# Designing a minibinder for an Aquabacterium DUF1488 protein

A loop proline, preceded by an arginine and a glutamate, sits beside exposed strands at this site on a DUF1488 family protein from Aquabacterium sp. The starting design, a 91-residue minibinder, meets it with helices 2 and 4.

Target sequence: MSFEPYFHDASATVRFWVPSGESGIGAMIGSEILTYCFRGRGDEGEPMKVYTAHRDQIHEAVLKRMAAGAREPVILKRHDLGIVGA

Starting binder: SSAKEELYRRMEEAGEEASQAPTPEERTELYFAAFDIALAYAKGDYAEALRLLKEIEEEYGDRVDGEELIETFEYHIDEAEEYLKILRELQ

This is the structural model for those sequences.
Amino acid sequence: MSFEPYFHDASATVRFWVPSGESGIGAMIGSEILTYCFRGRGDEGEPMKVYTAHRDQIHEAVLKRMAAGAREPVILKRHDLGIVGA
Amino acid sequence: SSAKEELYRRMEEAGEEASQAPTPEERTELYFAAFDIALAYAKGDYAEALRLLKEIEEEYGDRVDGEELIETFEYHIDEAEEYLKILRELQ
């Protein structure tokens, strides 16, 4: 089972699916995190490329949130990615 | 009745007598939809929240677990409100 990741305009998020055994976990990450927290530049606008480049780290963060008791869809925060402060 | 009351009433009615389970893909889409409804609700756009719910009912019908939909919606309302603050600051 898999979904292609995509950018959801209304929420400004990248939405994706994390494989977990025979199933998966629906999740999303805000474009603000992708643009500013993963080495974004002042001329952002490539959330899908940043997501693809850091996919393994992002998926691991989703799995940690689920282990901590989150409900789907998992909405990642800066803290989930080791990012401190603004 | 208020649009908030109508939204809850319809979510409770969705899948009252579910006859099929959603596929894993459908379940994931239903979870995303619950957050989208929560986000529209947090914006105060109750018409959009109801529109999104109607789309789910039309596409997934008897595969919607109304209780799980409400639980997911309610779990994510606070996150949706926080995310709206982020979106507004980006503008």
């Amino acid at each position: 089972m898999s979904f292609e990741p995509y950018f959801h305009d209304a929420s400004a998020t990248v939405r994706f699916w994390v494989p977990s055994g025979e199933s998966g976990i629906g999740a999303m990450i805000g474009s603000e995190i992708l643009t500013y927290c993963f080495r974004g530049r002042g001329d952002e606008g490539e959330p899908m490329k940043v997501y693809t480049a850091h996919r393994d780290q992002i998926h691991e963060a989703v799995l940690k949130r689920m282990a901590a008791g989150a409900r789907e869809p998992v909405i990642l925060k800066r803290h989930d990615l080791g990012i401190v402060g603004a | 009745s208020s649009a908030k009351e109508e939204l809850y009433r319809r979510m409770e009615e969705a899948g009252e007598e579910a006859s099929q389970a959603p596929t894993p893909e459908e379940r994931t889409e239903l979870y995303f939809a619950a957050f989208d409804i929560a986000l529209a609700y947090a914006k105060g756009d109750y018409a959009e929240a109801l529109r999104l719910l109607k789309e789910i009912e039309e596409e997934y019908g008897d595969r919607v677990d109304g209780e799980e939909l409400i639980e997911t919606f309610e779990y994510h309302i606070d996150e949706a409100e926080e995310y709206l603050k982020i979106l507004r600051e980006l503008q």

All structures here are computed, as is every verdict on whether binding strengthens, weakens or holds; nothing is measured. Each round makes substitutions in the working design, the best binder so far, and they carry forward only if they improve on it.

## The strand face and its charged borders

Round 1 combines Glu71→Leu, Glu82→Lys and Leu87→Gln. Binder Glu71 forms a salt bridge with target Arg71, Glu82 has no stable partner, and Leu87 rests on target Ser11. With these substitutions, predicted affinity falls. Gln87 hydrogen-bonds to target Glu32, but the Arg71 bridge goes, as does one from binder Glu79 to target Arg65, and Lys82 lies near target Lys77. Poorer charge matching is a plausible cause.

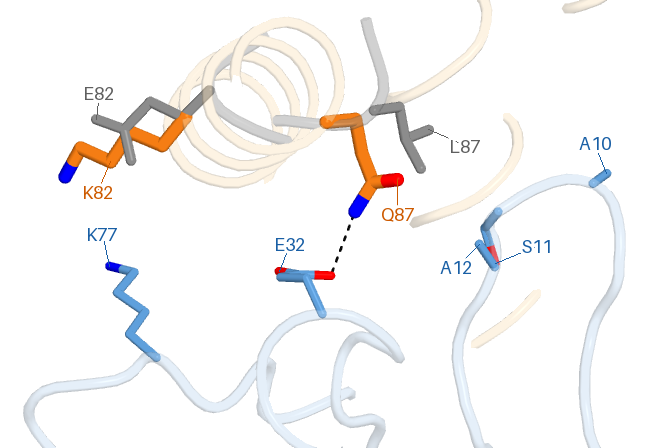
Leu87→Gln and Glu82→Lys near target Ser11, Glu32 and Lys77, with old side chains gray, new ones orange and target residues blue. Each close-up shows one of several predicted models, with close polar atoms joined by dashes; the text follows the consensus of the predictions, so the two can differ.

Round 2 makes Phe32→Leu, Leu39→Ile and Thr72→Ile. Binder Phe32 lies against target Arg15, Gly26, Ala27, Met28 and Pro73, while the other two only graze the target. Of the two designs, the working design is by far the better predicted binder. The variant cannot be placed reliably on the target. Losing the broad aromatic ring is the likeliest cause, though this round does not isolate it.

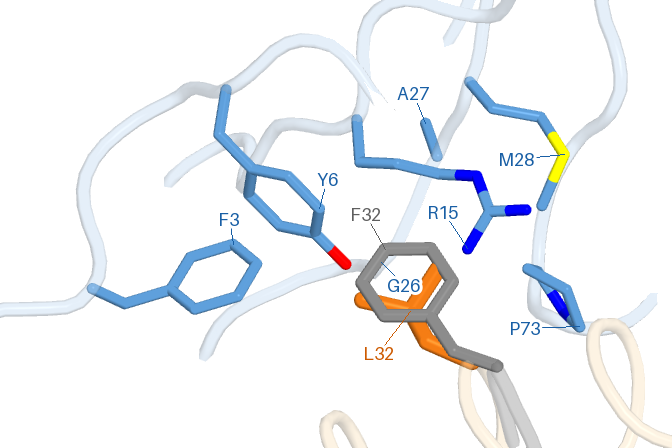
Phe32→Leu among target Arg15, Gly26, Ala27, Met28 and Pro73.

Round 3 brings Arg27→His, Glu71→Ala and His76→Gln. Binder Arg27 and Glu71 pair with target Glu72 and Arg71 respectively, and His76 touches target Arg71 and Pro73, bonding to the proline's backbone. The variant shows reduced predicted binding. Both salt bridges disappear and Gln76 only skims the loop, suggesting a looser hold on this stretch.

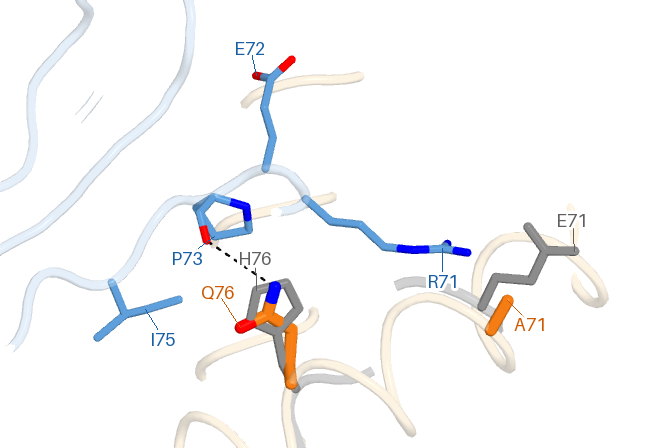
His76→Gln and Glu71→Ala beside target Arg71, Glu72 and Pro73.

Round 4 tries Asp36→Arg, Lys43→Arg and Leu90→Gln. Binder Asp36 pairs with target Arg15, Lys43 brushes target Ala10, and Leu90 leans on target Glu32. With these changes, predicted affinity falls sharply, and no dependable pose emerges. An arginine facing Arg15 would turn attraction into repulsion, although the other substitutions may contribute.

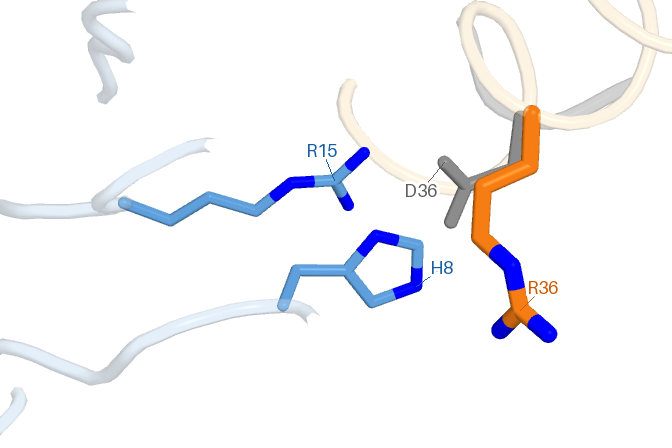
Asp36→Arg near target His8 and Arg15.

Round 5 makes Tyr31→Gln alone, where the tyrosine lies against target Glu72. Neither design is clearly the better predicted binder, so the tyrosine stays. Gln31 keeps the same contact, which apparently needs no ring.

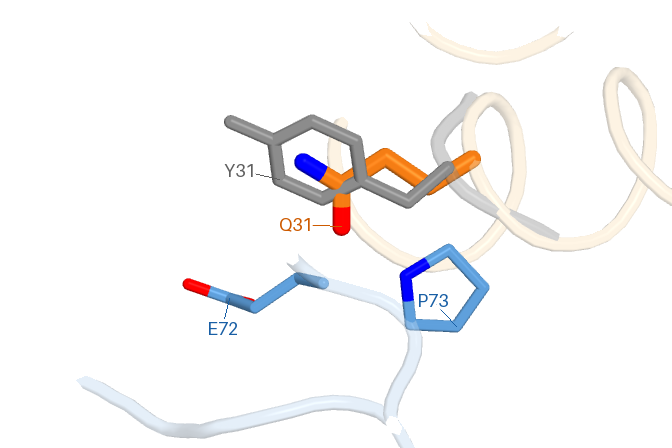
Tyr31→Gln beside target Glu72 and Pro73.

Round 6 makes Phe32→Ala, replacing the ring that spans the target's strands and Pro73. The variant shows greatly reduced predicted binding and has no trustworthy pose. This isolates the importance of Phe32: a methyl group presumably cannot cover the surface left open by the target's small Gly26 and Ala27.

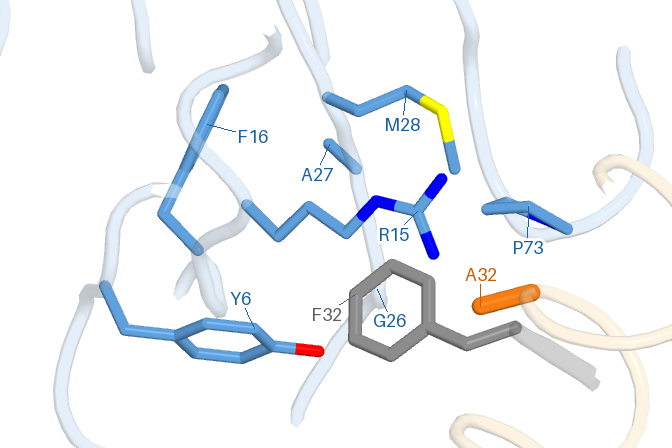
Phe32→Ala over target Gly26, Ala27, Met28 and Pro73.

Round 7 pairs Phe32→Tyr, on that same patch, with Glu71→Gly, at the bridge to target Arg71. With the pair, modelled affinity falls. Tyr32 keeps the ring's contacts and adds hydrogen bonds to the backbone of target Phe16 and Ala27, while Gly71 gives up the bridge. That loss, glycine's poor fit in helices, or the cost of burying a hydroxyl could outweigh the new bonds.

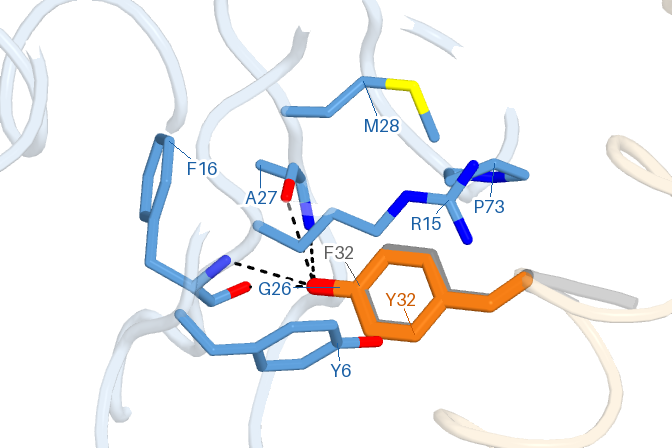
Phe32→Tyr with target Phe16, Ala27, Met28 and Pro73.

## The far end of helix 4

Round 8 combines Glu29→Arg and Tyr83→His. Binder Glu29 hardly reaches target Phe3; Tyr83 bonds to the backbone of target Ser11 and Ala12 and touches Ser11, Thr13 and Gly30. The better predicted binder is the variant, which becomes the working design. Arg29 now rests on Phe3 as binder Glu25 loses that contact, and His83 keeps the Ser11 bond. The contacts do not clearly explain the gain.

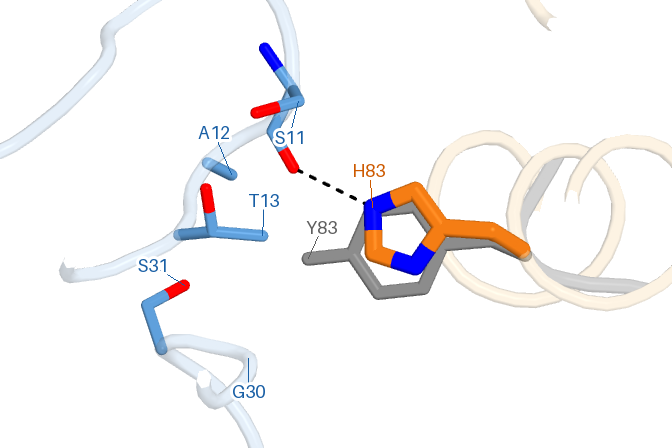
Tyr83→His near target Ser11, Ala12, Thr13 and Gly30.

Round 9 makes Ile86→Glu, where the isoleucine sits against target Glu32. The variant shows improved predicted binding and is carried forward. Glu86 lies along target Lys77 and Arg78, making a salt bridge and a backbone hydrogen bond with the arginine. Binder Glu89 also pairs with Arg78, and binder Leu87 moves from target Ser11 to Ile33. The new acid seems to draw this end of the helix toward the basic patch.

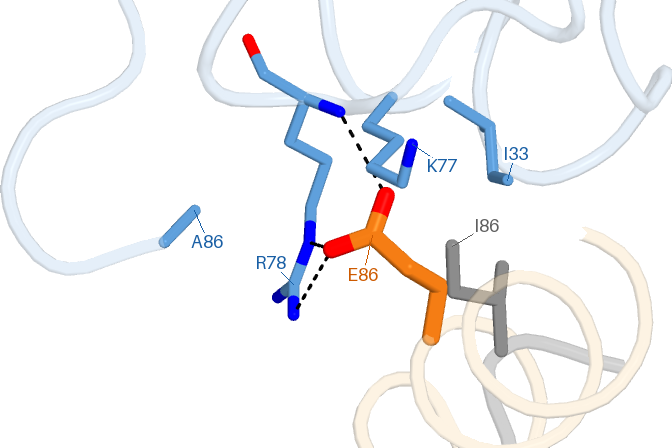
Ile86→Glu near target Ile33, Lys77 and Arg78, with the old binder laid onto the new pose.

Round 10 tries Phe35→Trp and Glu89→Lys. Binder Phe35 covers target Met28 and Ile75, and Glu89 pairs with target Arg78. With both changes, predicted affinity falls steeply. Trp35 keeps the same partners, but Lys89 finds none, and binder Glu86 loses its packing and backbone bond. Reversing the charge beside Arg78 is the likelier cause, though tryptophan's bulk cannot be excluded.

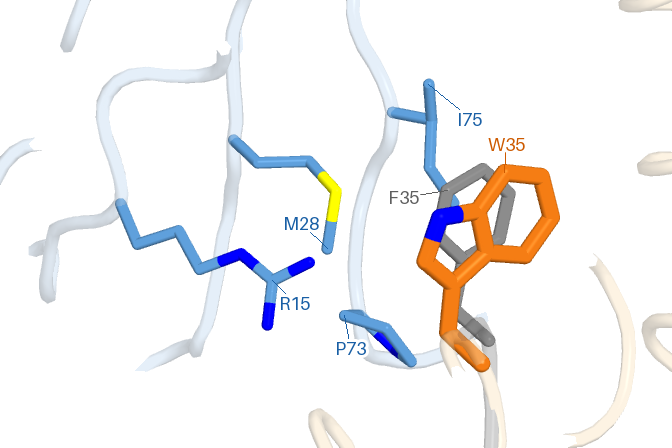
Phe35→Trp beside target Met28, Pro73 and Ile75.

## The proline loop and the basic patch

Round 11 makes His76→Tyr, Glu79→His and Glu89→Met. Binder His76 holds target Arg71 and Pro73, Glu79 bridges target Arg65 and Lys77, and Glu89 bridges target Arg78. The working design is much the better predicted binder. Tyr76 touches target Pro73 and Ile75 without the backbone bond, His79 touches Ile75, and Met89 has no lasting contact. Packing appears a poor replacement for these salt bridges.

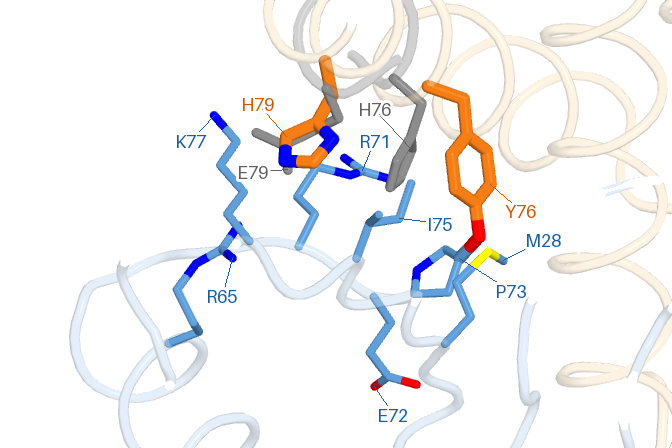
His76→Tyr and Glu79→His among target Arg65, Pro73, Ile75 and Lys77.

Round 12 combines His83→Tyr, Lys85→Glu and Glu86→Phe. Binder His83 now rests on target Ile75, Lys85 has no regular partner, and Glu86 engages target Lys77 and Arg78. The variant shows much weaker predicted binding. Tyr83 reaches target Ser11 and Gly30, Glu85 stays unengaged, and Phe86 meets target Ile33. Leaving Arg78 probably matters most, in keeping with round 9.

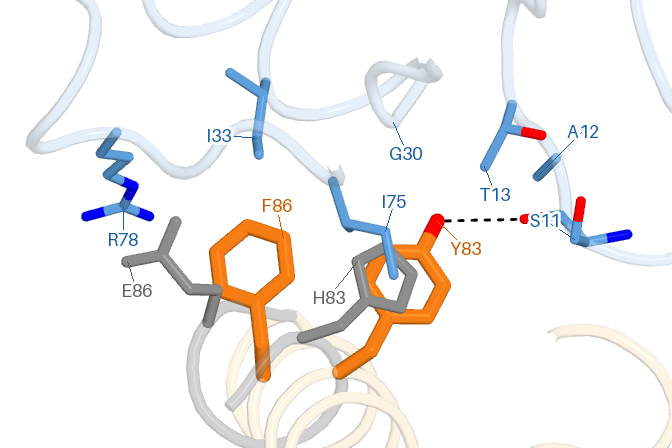
Glu86→Phe and His83→Tyr near target Ser11, Gly30, Ile33 and Arg78.

Round 13 brings Leu39→Lys, His76→Lys and His83→Trp. The old residues respectively graze target Ser11, hold the proline loop and touch target Ile75. With this set, computed affinity falls. Lys39 and Trp83 keep their predecessors' contacts, and Lys76 bonds to the backbone of target Arg71 and Pro73. Binder Tyr75 loses its bond to Arg71 and binder Leu87 leaves target Ile33, but no single cause stands out.

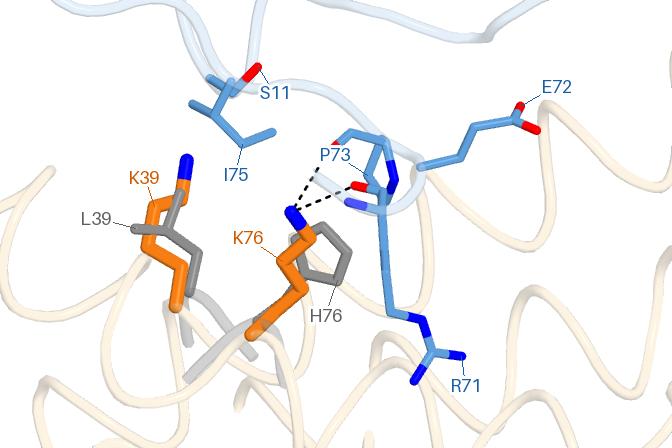
His76→Lys and Leu39→Lys with target Ser11, Arg71 and Pro73.

Round 14 pairs Glu25→Ser with Phe32→Tyr. Binder Glu25 skims target Ser2 and Phe3, while Phe32 covers its usual patch plus Phe3. The better predicted binder, by a wide margin, is the working design. Tyr32 again bonds to the backbone of target Phe16 and Ala27, but it loses Phe3, and binder Glu86 loosens its hold on the basic patch. Since Glu25 makes so little contact, suspicion falls on the hydroxyl, which may shift how the binder sits.

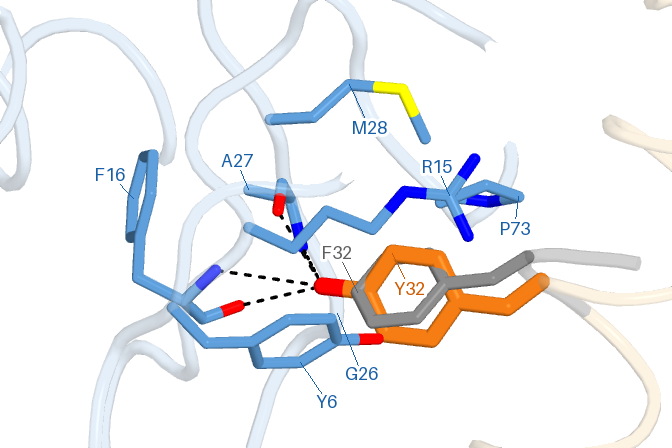
Phe32→Tyr among target Arg15, Phe16, Ala27 and Pro73.

Round 15 makes Glu79→Arg alone, at the acid bridging target Arg65 and Lys77. The variant shows reduced predicted binding. Arg79 rests on target Ile75 with neither bridge, and binder Glu71 and His76 lose contacts with the proline loop. A positive charge likely sits badly between two basic neighbours.

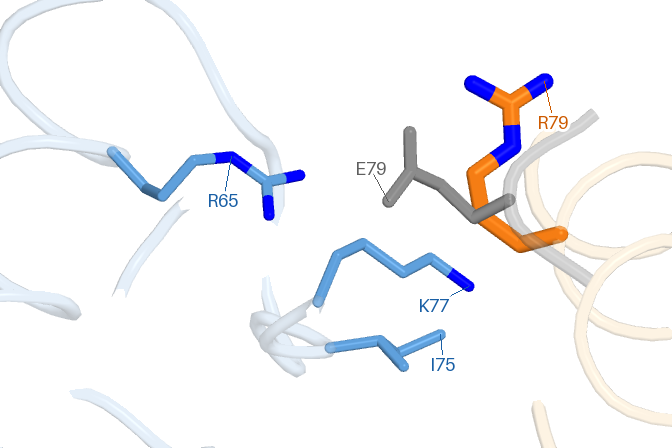
Glu79→Arg near target Arg65, Ile75 and Lys77.

Round 16 tries Phe35→Tyr, His76→Arg and Glu89→Arg. The old residues respectively meet target Met28 and Ile75, the proline loop, and target Arg78. With these substitutions, predicted affinity drops heavily. Tyr35 keeps its partners and Arg76 bonds along the loop's backbone, but Arg89 has no stable contact and binder Glu79 loses target Arg65. Added positive charge facing a basic surface may outweigh the extra hydrogen bonds.

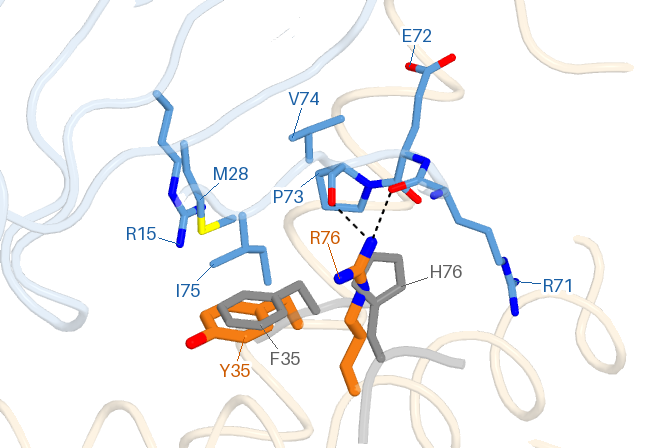
His76→Arg and Phe35→Tyr with target Met28, Arg71, Glu72, Pro73 and Ile75.

Round 17 makes Glu79→Asp, again at the partner of target Arg65 and Lys77. Of the two, the working design is the better predicted binder. Asp79 pairs only with Lys77, and binder Glu86 loses packing and its backbone bond. Charge is unchanged, so glutamate's longer reach to Arg65 probably matters.

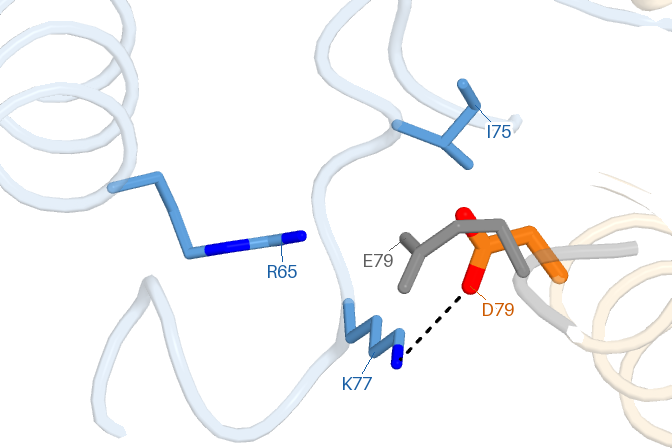
Glu79→Asp near target Arg65, Ile75 and Lys77.

## Helix 2 and the target's N-terminal edge

Round 18 combines Arg29→Gln, Tyr31→Leu and Glu82→Asn, at residues that touch target Phe3, Glu72 and Lys77 respectively. The variant shows improved predicted binding and becomes the working design. Gln29 hydrogen-bonds to target Tyr6, Leu31 keeps the Glu72 contact, and Asn82 has no steady partner, while binder His76 adds a bond to the backbone of target Arg71. The new hydrogen bonds may help, but no substitution can be credited alone.

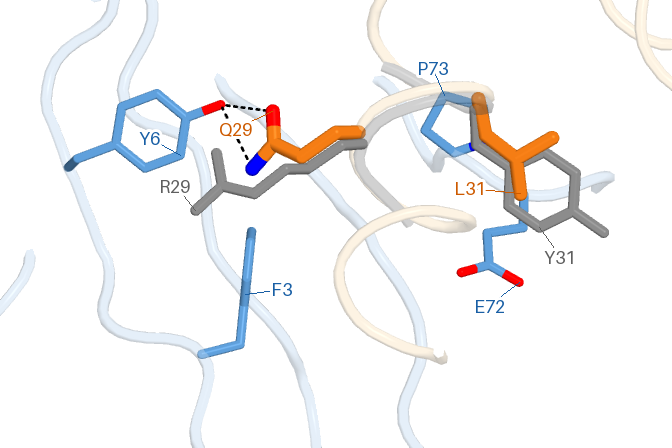
Arg29→Gln and Tyr31→Leu beside target Phe3, Tyr6, Glu72 and Pro73.

## The whole interface

The round 18 variant is the best overall, with a confidently modelled interface and far better predicted binding than the start. It carries Glu29→Gln, Tyr31→Leu, Glu82→Asn, Tyr83→His and Ile86→Glu.

Final binder: SSAKEELYRRMEEAGEEASQAPTPEERTQLLFAAFDIALAYAKGDYAEALRLLKEIEEEYGDRVDGEELIETFEYHIDEAENHLKELRELQ

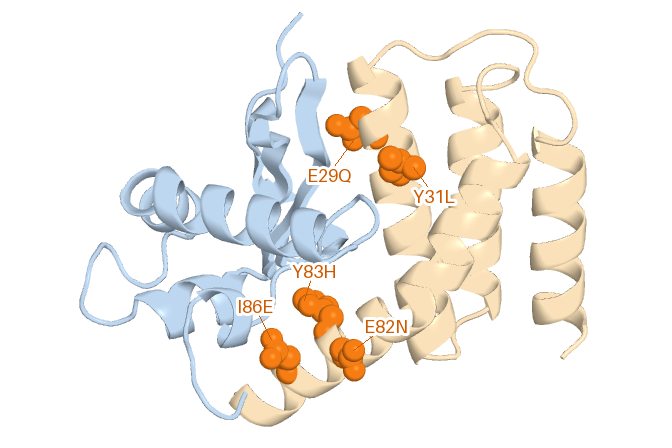
The final complex, with the target pale blue, the binder pale orange and side chains that differ from the start as orange spheres.

On helix 2, the predictions favor phenylalanine at binder position 32, spread across the target's strands and Pro73. Beside it, binder Phe35 covers target Met28 and Ile75, and binder Arg27 and Asp36 pair with target Glu72 and Arg15, though none of these three is tested alone. Position 31 tolerates non-aromatic side chains.

On helix 4, they favor glutamates facing the target's arginines: most clearly position 79 for Arg65 and 86 for Arg78, and, on evidence from combined substitutions, 71 for Arg71 and 89 for Arg78. Histidine at 76 appears to suit the proline loop's backbone. The predictions argue against shrinking or hydroxylating binder Phe32, shortening binder Glu79, and replacing the acids that face this basic surface with neutral or positive side chains.